The target was a GyrI-like domain-containing protein from Hyphomicrobiales, possibly a single domain of the full protein. Its site spanned helices, strands and loops, mixing aromatic and aliphatic surfaces with charged side chains.

The target's sequence: MTIETIEVVETPYLYVDGEAPMDPALISREMDKAFTRLTAFLNAQKVTPEGSPMVVYHDYDPEKMVFRAAMHVSKTDACKAVGDVKADATPGGPVYTFTHIGPYSTLRDAYVAAESELAREGKILGIPTWEVYANDPARTRESELRTDVYSVVTAT

The starting binder, a nanobody: QVQLQESGGGLVQPGGSLRLSCAASGLLTSMDVVSWYRQAPGKERELVATTYLNNGKTQYADSVKGRFTISRDNAKNTVSLQMNSLKPEDTAVYYCNLNDYTALSPGNYWGQGTQVTVSS

Here is the predicted structure of the unmutated complex.
């Protein structure tokens, strides 16, 4: 089975909102900008993130990509949110999870495989869905990049 | 990565109906937003209908509400636009669009369009 259901705990994160027209170059630039802003904030506030960078999808739009550039933090550090750096939490309870090993450009293949399995049970991925980028693309061959995907369990 | 192909356009009289289909070369996922747009000669392209595959919600332009219905057929991997009570103002090229949220190099994919002509 490609997809699993696991129990997770509600976990705080700090984030910067981002959006871009559906142009890969513009989206890449806005993601870099958002993570750069978040990283600078975490350094200035002496916050050590509790995990890898991630993107959280709460909103979907027919004309633009809307995303949250995020990092999990302690409950105490989440209280440091101010200005354009905001706090939220990834939900607790049952979530779907699956892993993609390979270039980010092939991440869609992992979603297709996971959703083919869910479809046999009449199920779909929920909101939010978040992608955790487990290793540094600057130091990892594209074929070895790991992306862990999590999504709220929803009823049919 | 994803190729889209529209079909079902044609010539129809006012008050008639047409059903457009958008076939995707790859499987659609919950991370996809699929929309129909239209463009009449000399006009800007306008959003007509949207379906959000993660929850099945739909949205419609005010000009088509109650007349048009967007739907997904999972078995055929298609999204359709049922167009009823057609008016001359609906004459346009209709385009299928897919926004793919599932990659760091996300995709915006367009079909080539299908002509709809409403004329007596």
């Amino acid at each position: 089975m490609t997809i699993e259901t696991i129990e997770v705990v509600e976990t705080p994160y700090l984030y910067v909102d981002g959006e871009a027209p559906m142009d890969p170059a513009l989206i890449s630039r806005e993601m870099d900008k958002a993570f750069t802003r978040l990283t600078a904030f975490l350094n200035a506030q002496k916050v050590t993130p509790e995990g890898s960078p991630m993107v959280v999808y709460h909103d979907y739009d027919p004309e633009k990509m809307v995303f949250r550039a995020a990092m999990h933090v302690s409950k105490t550090d989440a209280c440091k949110a101010v200005g354009d750096v905001k706090a939220d939490a990834t939900p607790g309870g049952p979530v779907y999870t699956f892993t993609h090993i390979g270039p980010y450009s092939t991440l869609r293949d992992a979603y297709v495989a996971a959703e083919s399995e869910l479809a046999r049970e009449g199920k779909i991925l929920g909101i939010p869905t978040w992608e955790v980028y487990a290793n540094d693309p600057a130091r990892t061959r594209e074929s070895e990049l790991r992306t862990d995907v999590y999504s709220v369990v929803t009823a049919t | 990565q994803v190729q889209l192909q529209e079909s079902g356009g044609g010539l129809v009289q006012p008050g008639g109906s047409l059903r457009l289909s958008c076939a995707a070369s790859g499987l659609l996922t919950s991370m996809d937003v699929v929309s129909w747009y239209r463009q009449a000669p000399g006009k800007e392209r306008e959003l007509v209908a949207t379906t959000y595959l993660n929850n099945g919600k739909t949205q419609y332009a005010d000009s088509v509400k109650g007349r048009f219905t967007i739907s997904r057929d999972n078995a055929k991997n298609t999204v359709s636009l049922q167009m009823n009570s057609l008016k001359p103002e609906d004459t346009a090229v209709y385009y299928c669009n897919l926004n793919d949220y599932t990659a760091l190099s996300p995709g915006n994919y367009w079909g080539q369009g299908t002509q709809v002509t409403v004329s007596s």

Every structure and binding effect described here was computed rather than measured. Numbering runs sequentially along each chain, not by an antibody scheme. Each candidate mutated the incumbent, the best binder so far; mutated residues belong to the binder, and the residues they touch to the target.

We begin in CDR3 with Leu104→Lys, where leucine rested against the target's Tyr104 and Tyr133. The predicted effect was to improve binding, and this candidate became the incumbent. Lysine kept both tyrosines and also reached target Met31, probably thanks to its longer chain.

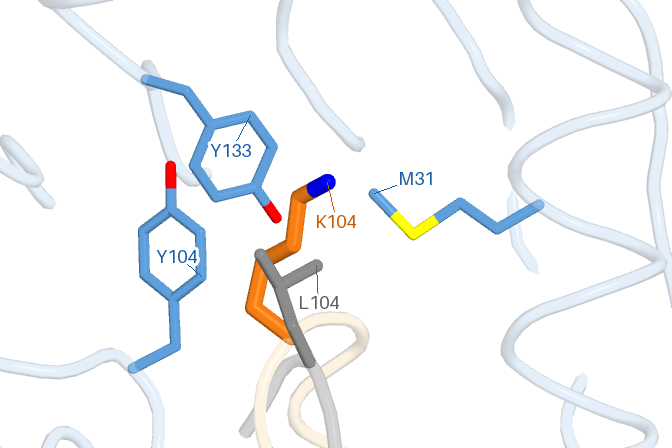
Leu104→Lys, with the old side chain gray, the new one orange, and target Met31, Tyr104 and Tyr133 blue. These views use one predicted model apiece and draw its polar contacts as dashes; the discussion ignores those that don't recur across predictions.

Next came Leu28→Tyr in CDR1, where leucine only grazed Arg108. This candidate was predicted to bind much like the incumbent, which stayed. Tyrosine also just brushed Arg108, so its ring apparently had little to work with.

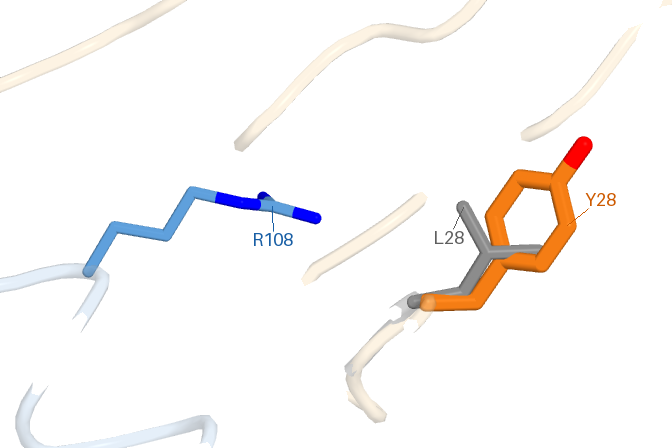
Leu28→Tyr beside target Arg108.

Leu28→Glu revisited that peripheral position, together with Thr102→Ala in CDR3, where threonine lay against Leu107 and Tyr111. The pair rendered the binder far less potent in the predictions and was dropped. Glutamate hydrogen-bonded to Ser116, while alanine traded Leu107 for Arg108. Elsewhere, binder Val2 and Leu27 lost Arg108, and binder Asp32 came near the like-charged Glu115. CDR1 may have been unsettled, though neither mutation could be blamed alone.

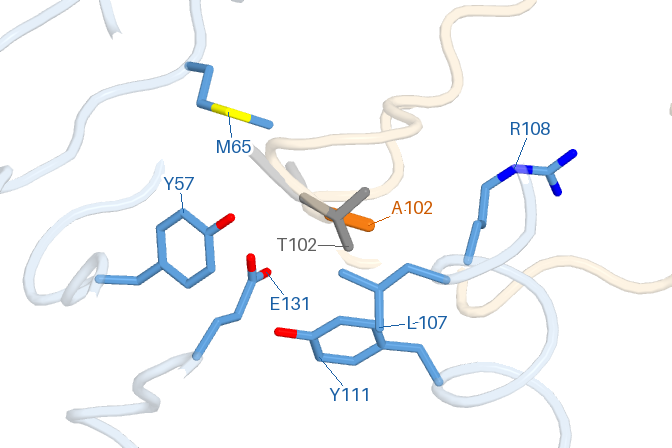
Thr102→Ala among target residues including Leu107, Arg108 and Tyr111.

Another candidate combined Leu27→Ile with the reversion Lys104→Leu. Leu27, in CDR1, touched Val112 and bonded to Arg108 through its backbone; the lysine touched Met31 and the two tyrosines. Adding these mutations was expected to weaken binding, so the incumbent stood. Isoleucine kept its predecessor's contacts and added Ser116, but position 104 lost Met31, and binder Tyr101 lost its backbone bond to Tyr57. Undoing the earlier gain was a plausible cause.

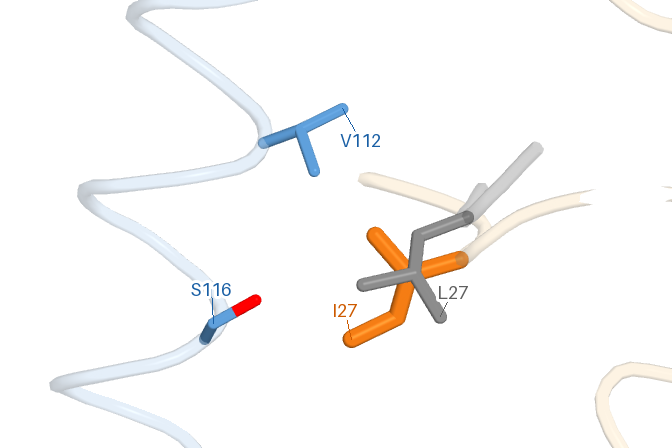
Leu27→Ile with target Val112 and Ser116.

Ala103→Pro changed a CDR3 residue that nestled against target Met31, Val55 and Tyr57, with a backbone hydrogen bond to that tyrosine. Its computed effect was to reduce binding, and it was set aside. Proline exchanged Val55 for Glu131, and the backbone bonds to Tyr57 from positions 101 and 103 both disappeared. Proline constrains the backbone and has no amide hydrogen, either of which could explain the loss.

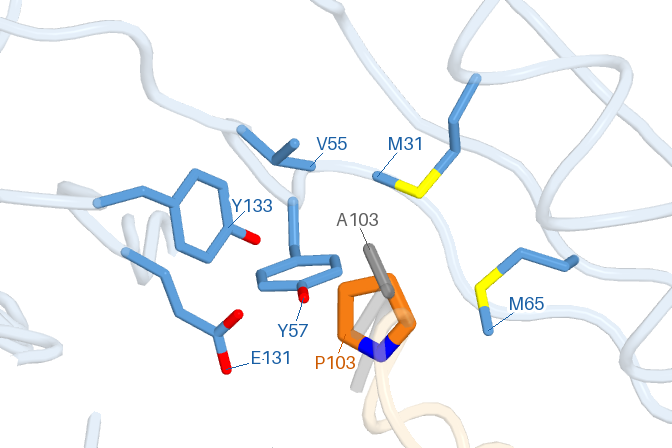
Ala103→Pro near target Met31, Val55, Tyr57 and Glu131.

Then came Tyr52→Arg in CDR2 with Gly107→Ile in CDR3. The tyrosine leaned on Tyr60 and Pro62, while the glycine scarcely reached Met22. This candidate was modelled as binding far more loosely and was discarded. Arginine kept Tyr60 and bonded to the backbone of His58, but lost Pro62; isoleucine met Arg108. Binder Met31 and Asn54 both left Tyr60, suggesting that one or both mutations disturbed the packing around that ring.

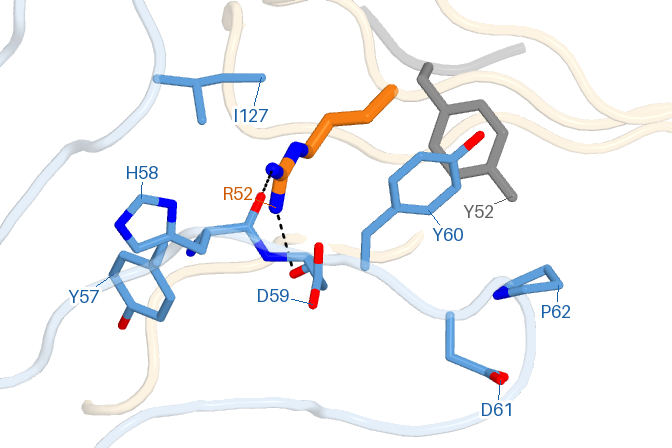
Tyr52→Arg beside target His58, Tyr60, Pro62 and their neighbors.

Tyr101→Asn replaced a CDR3 residue that touched Tyr57, Tyr60, Lys64, Met65 and Val66, with hydrogen bonds to Tyr57 and the backbones of Asp61, Lys64 and Val66. The mutation rendered the binder more potent in the predictions and was carried forward alongside Lys104. Asparagine retained only the packing against Tyr60 and Met65, and nearby binder residues lost contacts too. The contacts did not explain this gain, though a smaller side chain might have eased crowding.

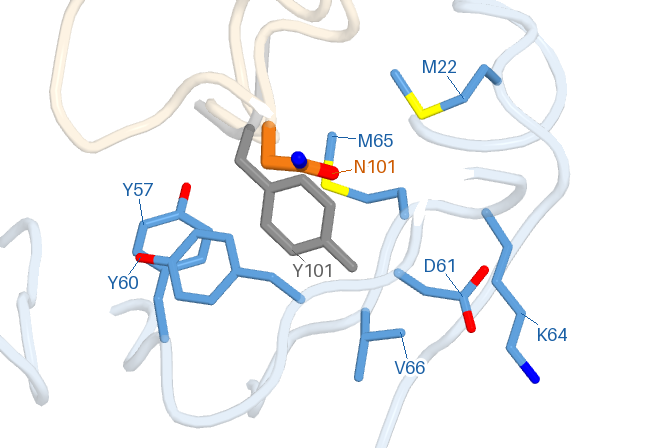
Tyr101→Asn among target Tyr57, Tyr60, Asp61, Lys64, Met65 and Val66.

With Ser35→Gln we return to CDR1, where serine hardly reached Pro62. Adding this mutation was expected to make binding far weaker, and it was not kept. Glutamine did settle against Pro62, but the binder's framework Tyr37 lost its bond to that proline's backbone, and binder Val33 lost Tyr60. The extra bulk probably displaced its neighbors.

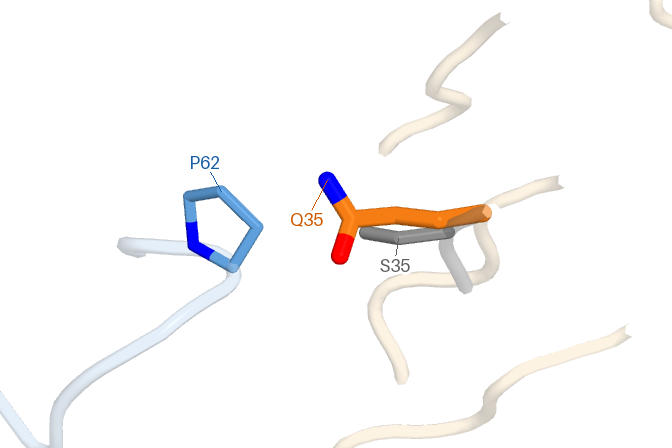
Ser35→Gln next to target Pro62.

Lys104→Gly removed the side chain lying against target Met31, Tyr104 and Tyr133. The predicted effect was to reduce binding sharply, so lysine stayed. Glycine made only glancing contacts, and the lost packing, perhaps with a floppier loop, was the likely cost.

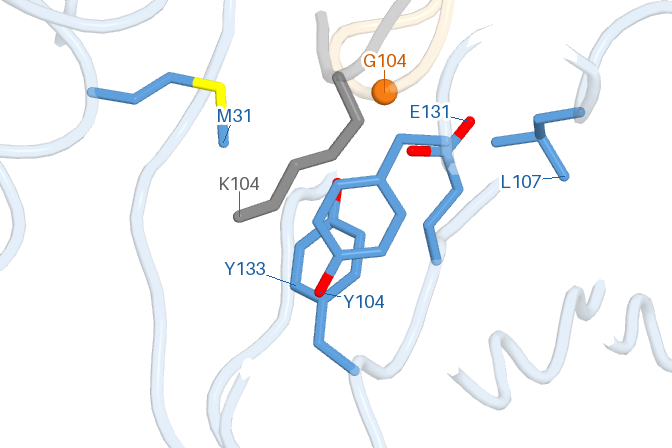
Lys104→Gly with target residues including Met31, Tyr104 and Tyr133.

The mutations Ala103→Val and Ser105→Asp flanked that lysine. Alanine now touched target Met31 and Tyr57, still with its backbone bond, and serine bonded to the backbone of target Tyr104. This candidate was computed to bind more tightly and became the incumbent. Valine kept alanine's contacts and added Val55, Met65 and Phe67. Aspartate lay against target Tyr104, Ser105 and Leu107, bonding to the backbones of Leu107 and Arg108, while binder Asn101 gained a bond to the Val66 backbone. Valine plausibly filled a hydrophobic pocket as aspartate capped the start of a helix, but their contributions were not separated.

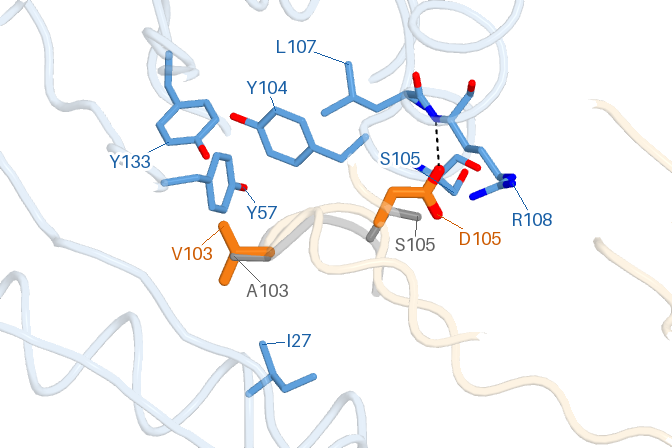
Ala103→Val and Ser105→Asp near target Tyr57, Tyr104, Ser105, Leu107 and Arg108.

Asn101→Arg altered the residue that now touched Tyr60 and Met65 and bonded to Val66. It left the binder less potent in the predictions, and asparagine remained. Arginine kept the packing but bonded to the backbones of Asp61 and Lys64 instead, while binder Tyr37 lost its bond to Pro62. Like tyrosine, it may have been too large here.

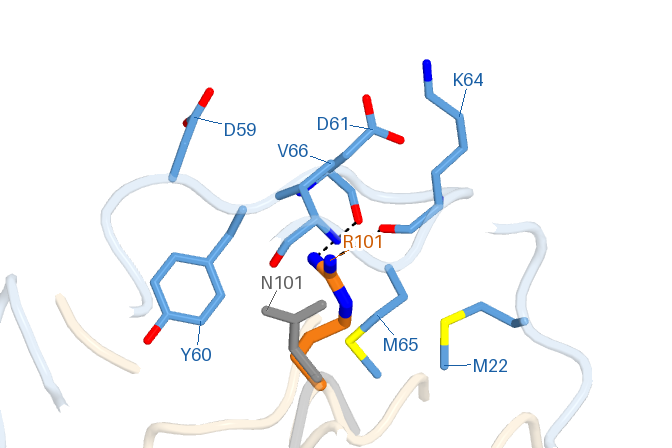
Asn101→Arg among target Tyr60, Asp61, Lys64, Met65 and Val66.

Val103→Tyr was paired with Gly107→Ala. Valine occupied the pocket around Val55, Tyr57 and Phe67, and glycine skimmed Met22. Adding the pair was expected to make binding much weaker, so neither was retained. Tyrosine only brushed Tyr57, Tyr104 and Leu107, alanine still skimmed Met22, and binder Lys104 lost Met31. The ring probably did not fit, although both candidates that replaced Gly107 fared badly, so that glycine may have mattered too.

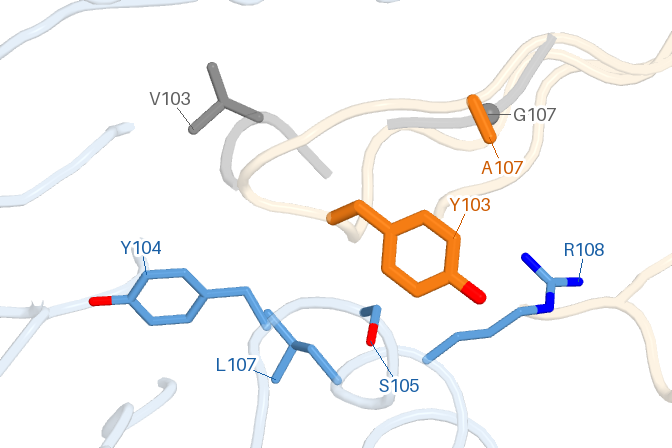
Val103→Tyr and Gly107→Ala, with the old binder laid onto the new pose, near target Tyr104, Ser105, Leu107 and Arg108.

In CDR1, Asp32→Val replaced a salt-bridge partner of Arg108. The modelled effect was to reduce binding greatly, and the incumbent held. Valine found no stable contact, and binder Val2 and Leu27 let go of Arg108. Binder Asp105 formed a new salt bridge to that arginine, apparently without compensating, which suggested that the placement of the charge mattered.

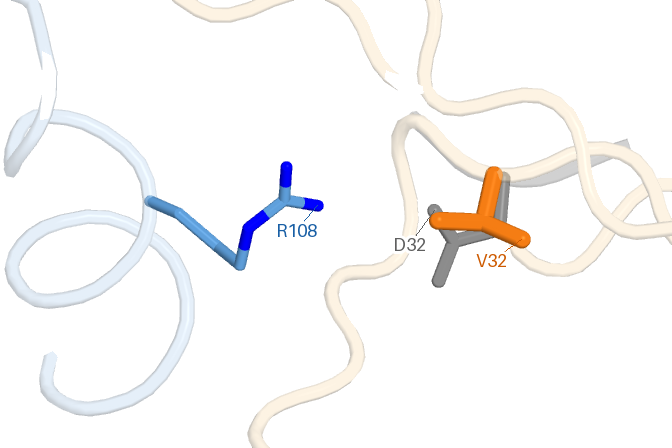
Asp32→Val beside target Arg108.

Asn99→Trp changed a CDR3 residue that touched Met22 and bonded to the backbone of Pro62. This candidate was predicted to bind far more loosely and was dropped. Tryptophan spread across Met22, Ile27, Lys64 and Met65 but gave up the hydrogen bond, while binder Asn101 and Asp105 lost their bonds to Val66 and Leu107, respectively. Its bulk likely shifted the loop.

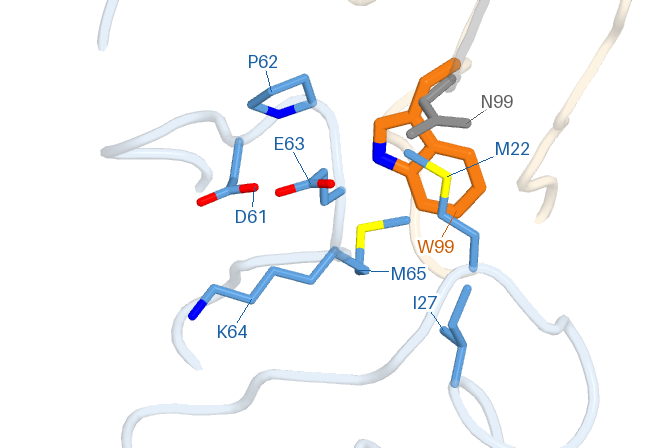
Asn99→Trp among target Met22, Ile27, Pro62, Lys64 and Met65.

Asp100→Ser, in CDR3, replaced the other salt-bridge partner of Arg108. It rendered the binder about as potent as before in the predictions, leaving the incumbent in place. Serine still hydrogen-bonded to Arg108, which may have sufficed while binder Asp32 supplied the charge.

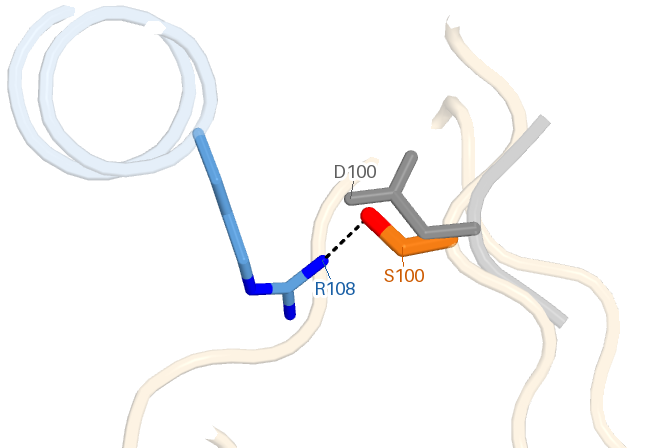
Asp100→Ser beside target Arg108.

The best design therefore carried Tyr101→Asn, Ala103→Val, Leu104→Lys and Ser105→Asp, all in CDR3. It was predicted to bind far better than the starting nanobody, with a confidently modelled interface.

Its sequence: QVQLQESGGGLVQPGGSLRLSCAASGLLTSMDVVSWYRQAPGKERELVATTYLNNGKTQYADSVKGRFTISRDNAKNTVSLQMNSLKPEDTAVYYCNLNDNTVKDPGNYWGQGTQVTVSS

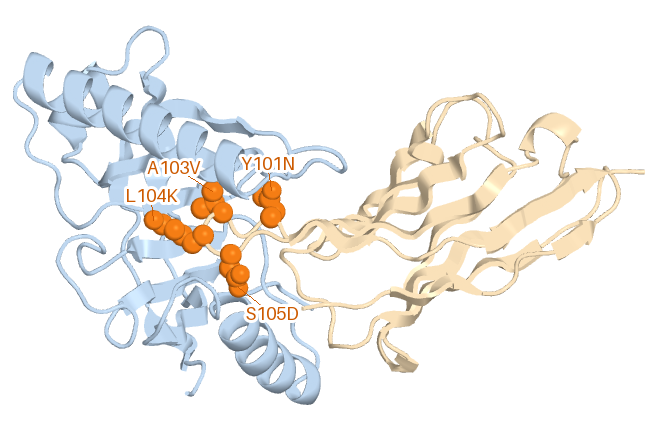
The final complex, with the target pale blue, the binder pale orange, and side chains that differ from the start as orange spheres.

So what did this target want? In CDR3, the predictions favored a compact polar residue at 101 and a long side chain, lysine, at 104, reaching target Met31, Tyr104 and Tyr133. They also favored, as a pair, a modest hydrophobic residue at 103 for the pocket by target Tyr57 and an aspartate at 105 for the backbone of target Leu107 and Arg108. That arginine was best met by an acid at binder position 32, whereas a neutral hydrogen-bonding residue served about as well as one at 100.

Around target Tyr60 and Pro62, the predictions favored keeping the binder's small Ser35 and polar Asn99, along with the Tyr37 hydrogen bond. Binder Tyr52, Thr102 and Gly107 also seemed worth keeping, though each was changed only alongside another mutation. The choices to avoid were proline or, probably, a large ring at 103, glycine at 104, and bulk at 35, 99 or 101, where new contacts could come at the expense of existing hydrogen bonds.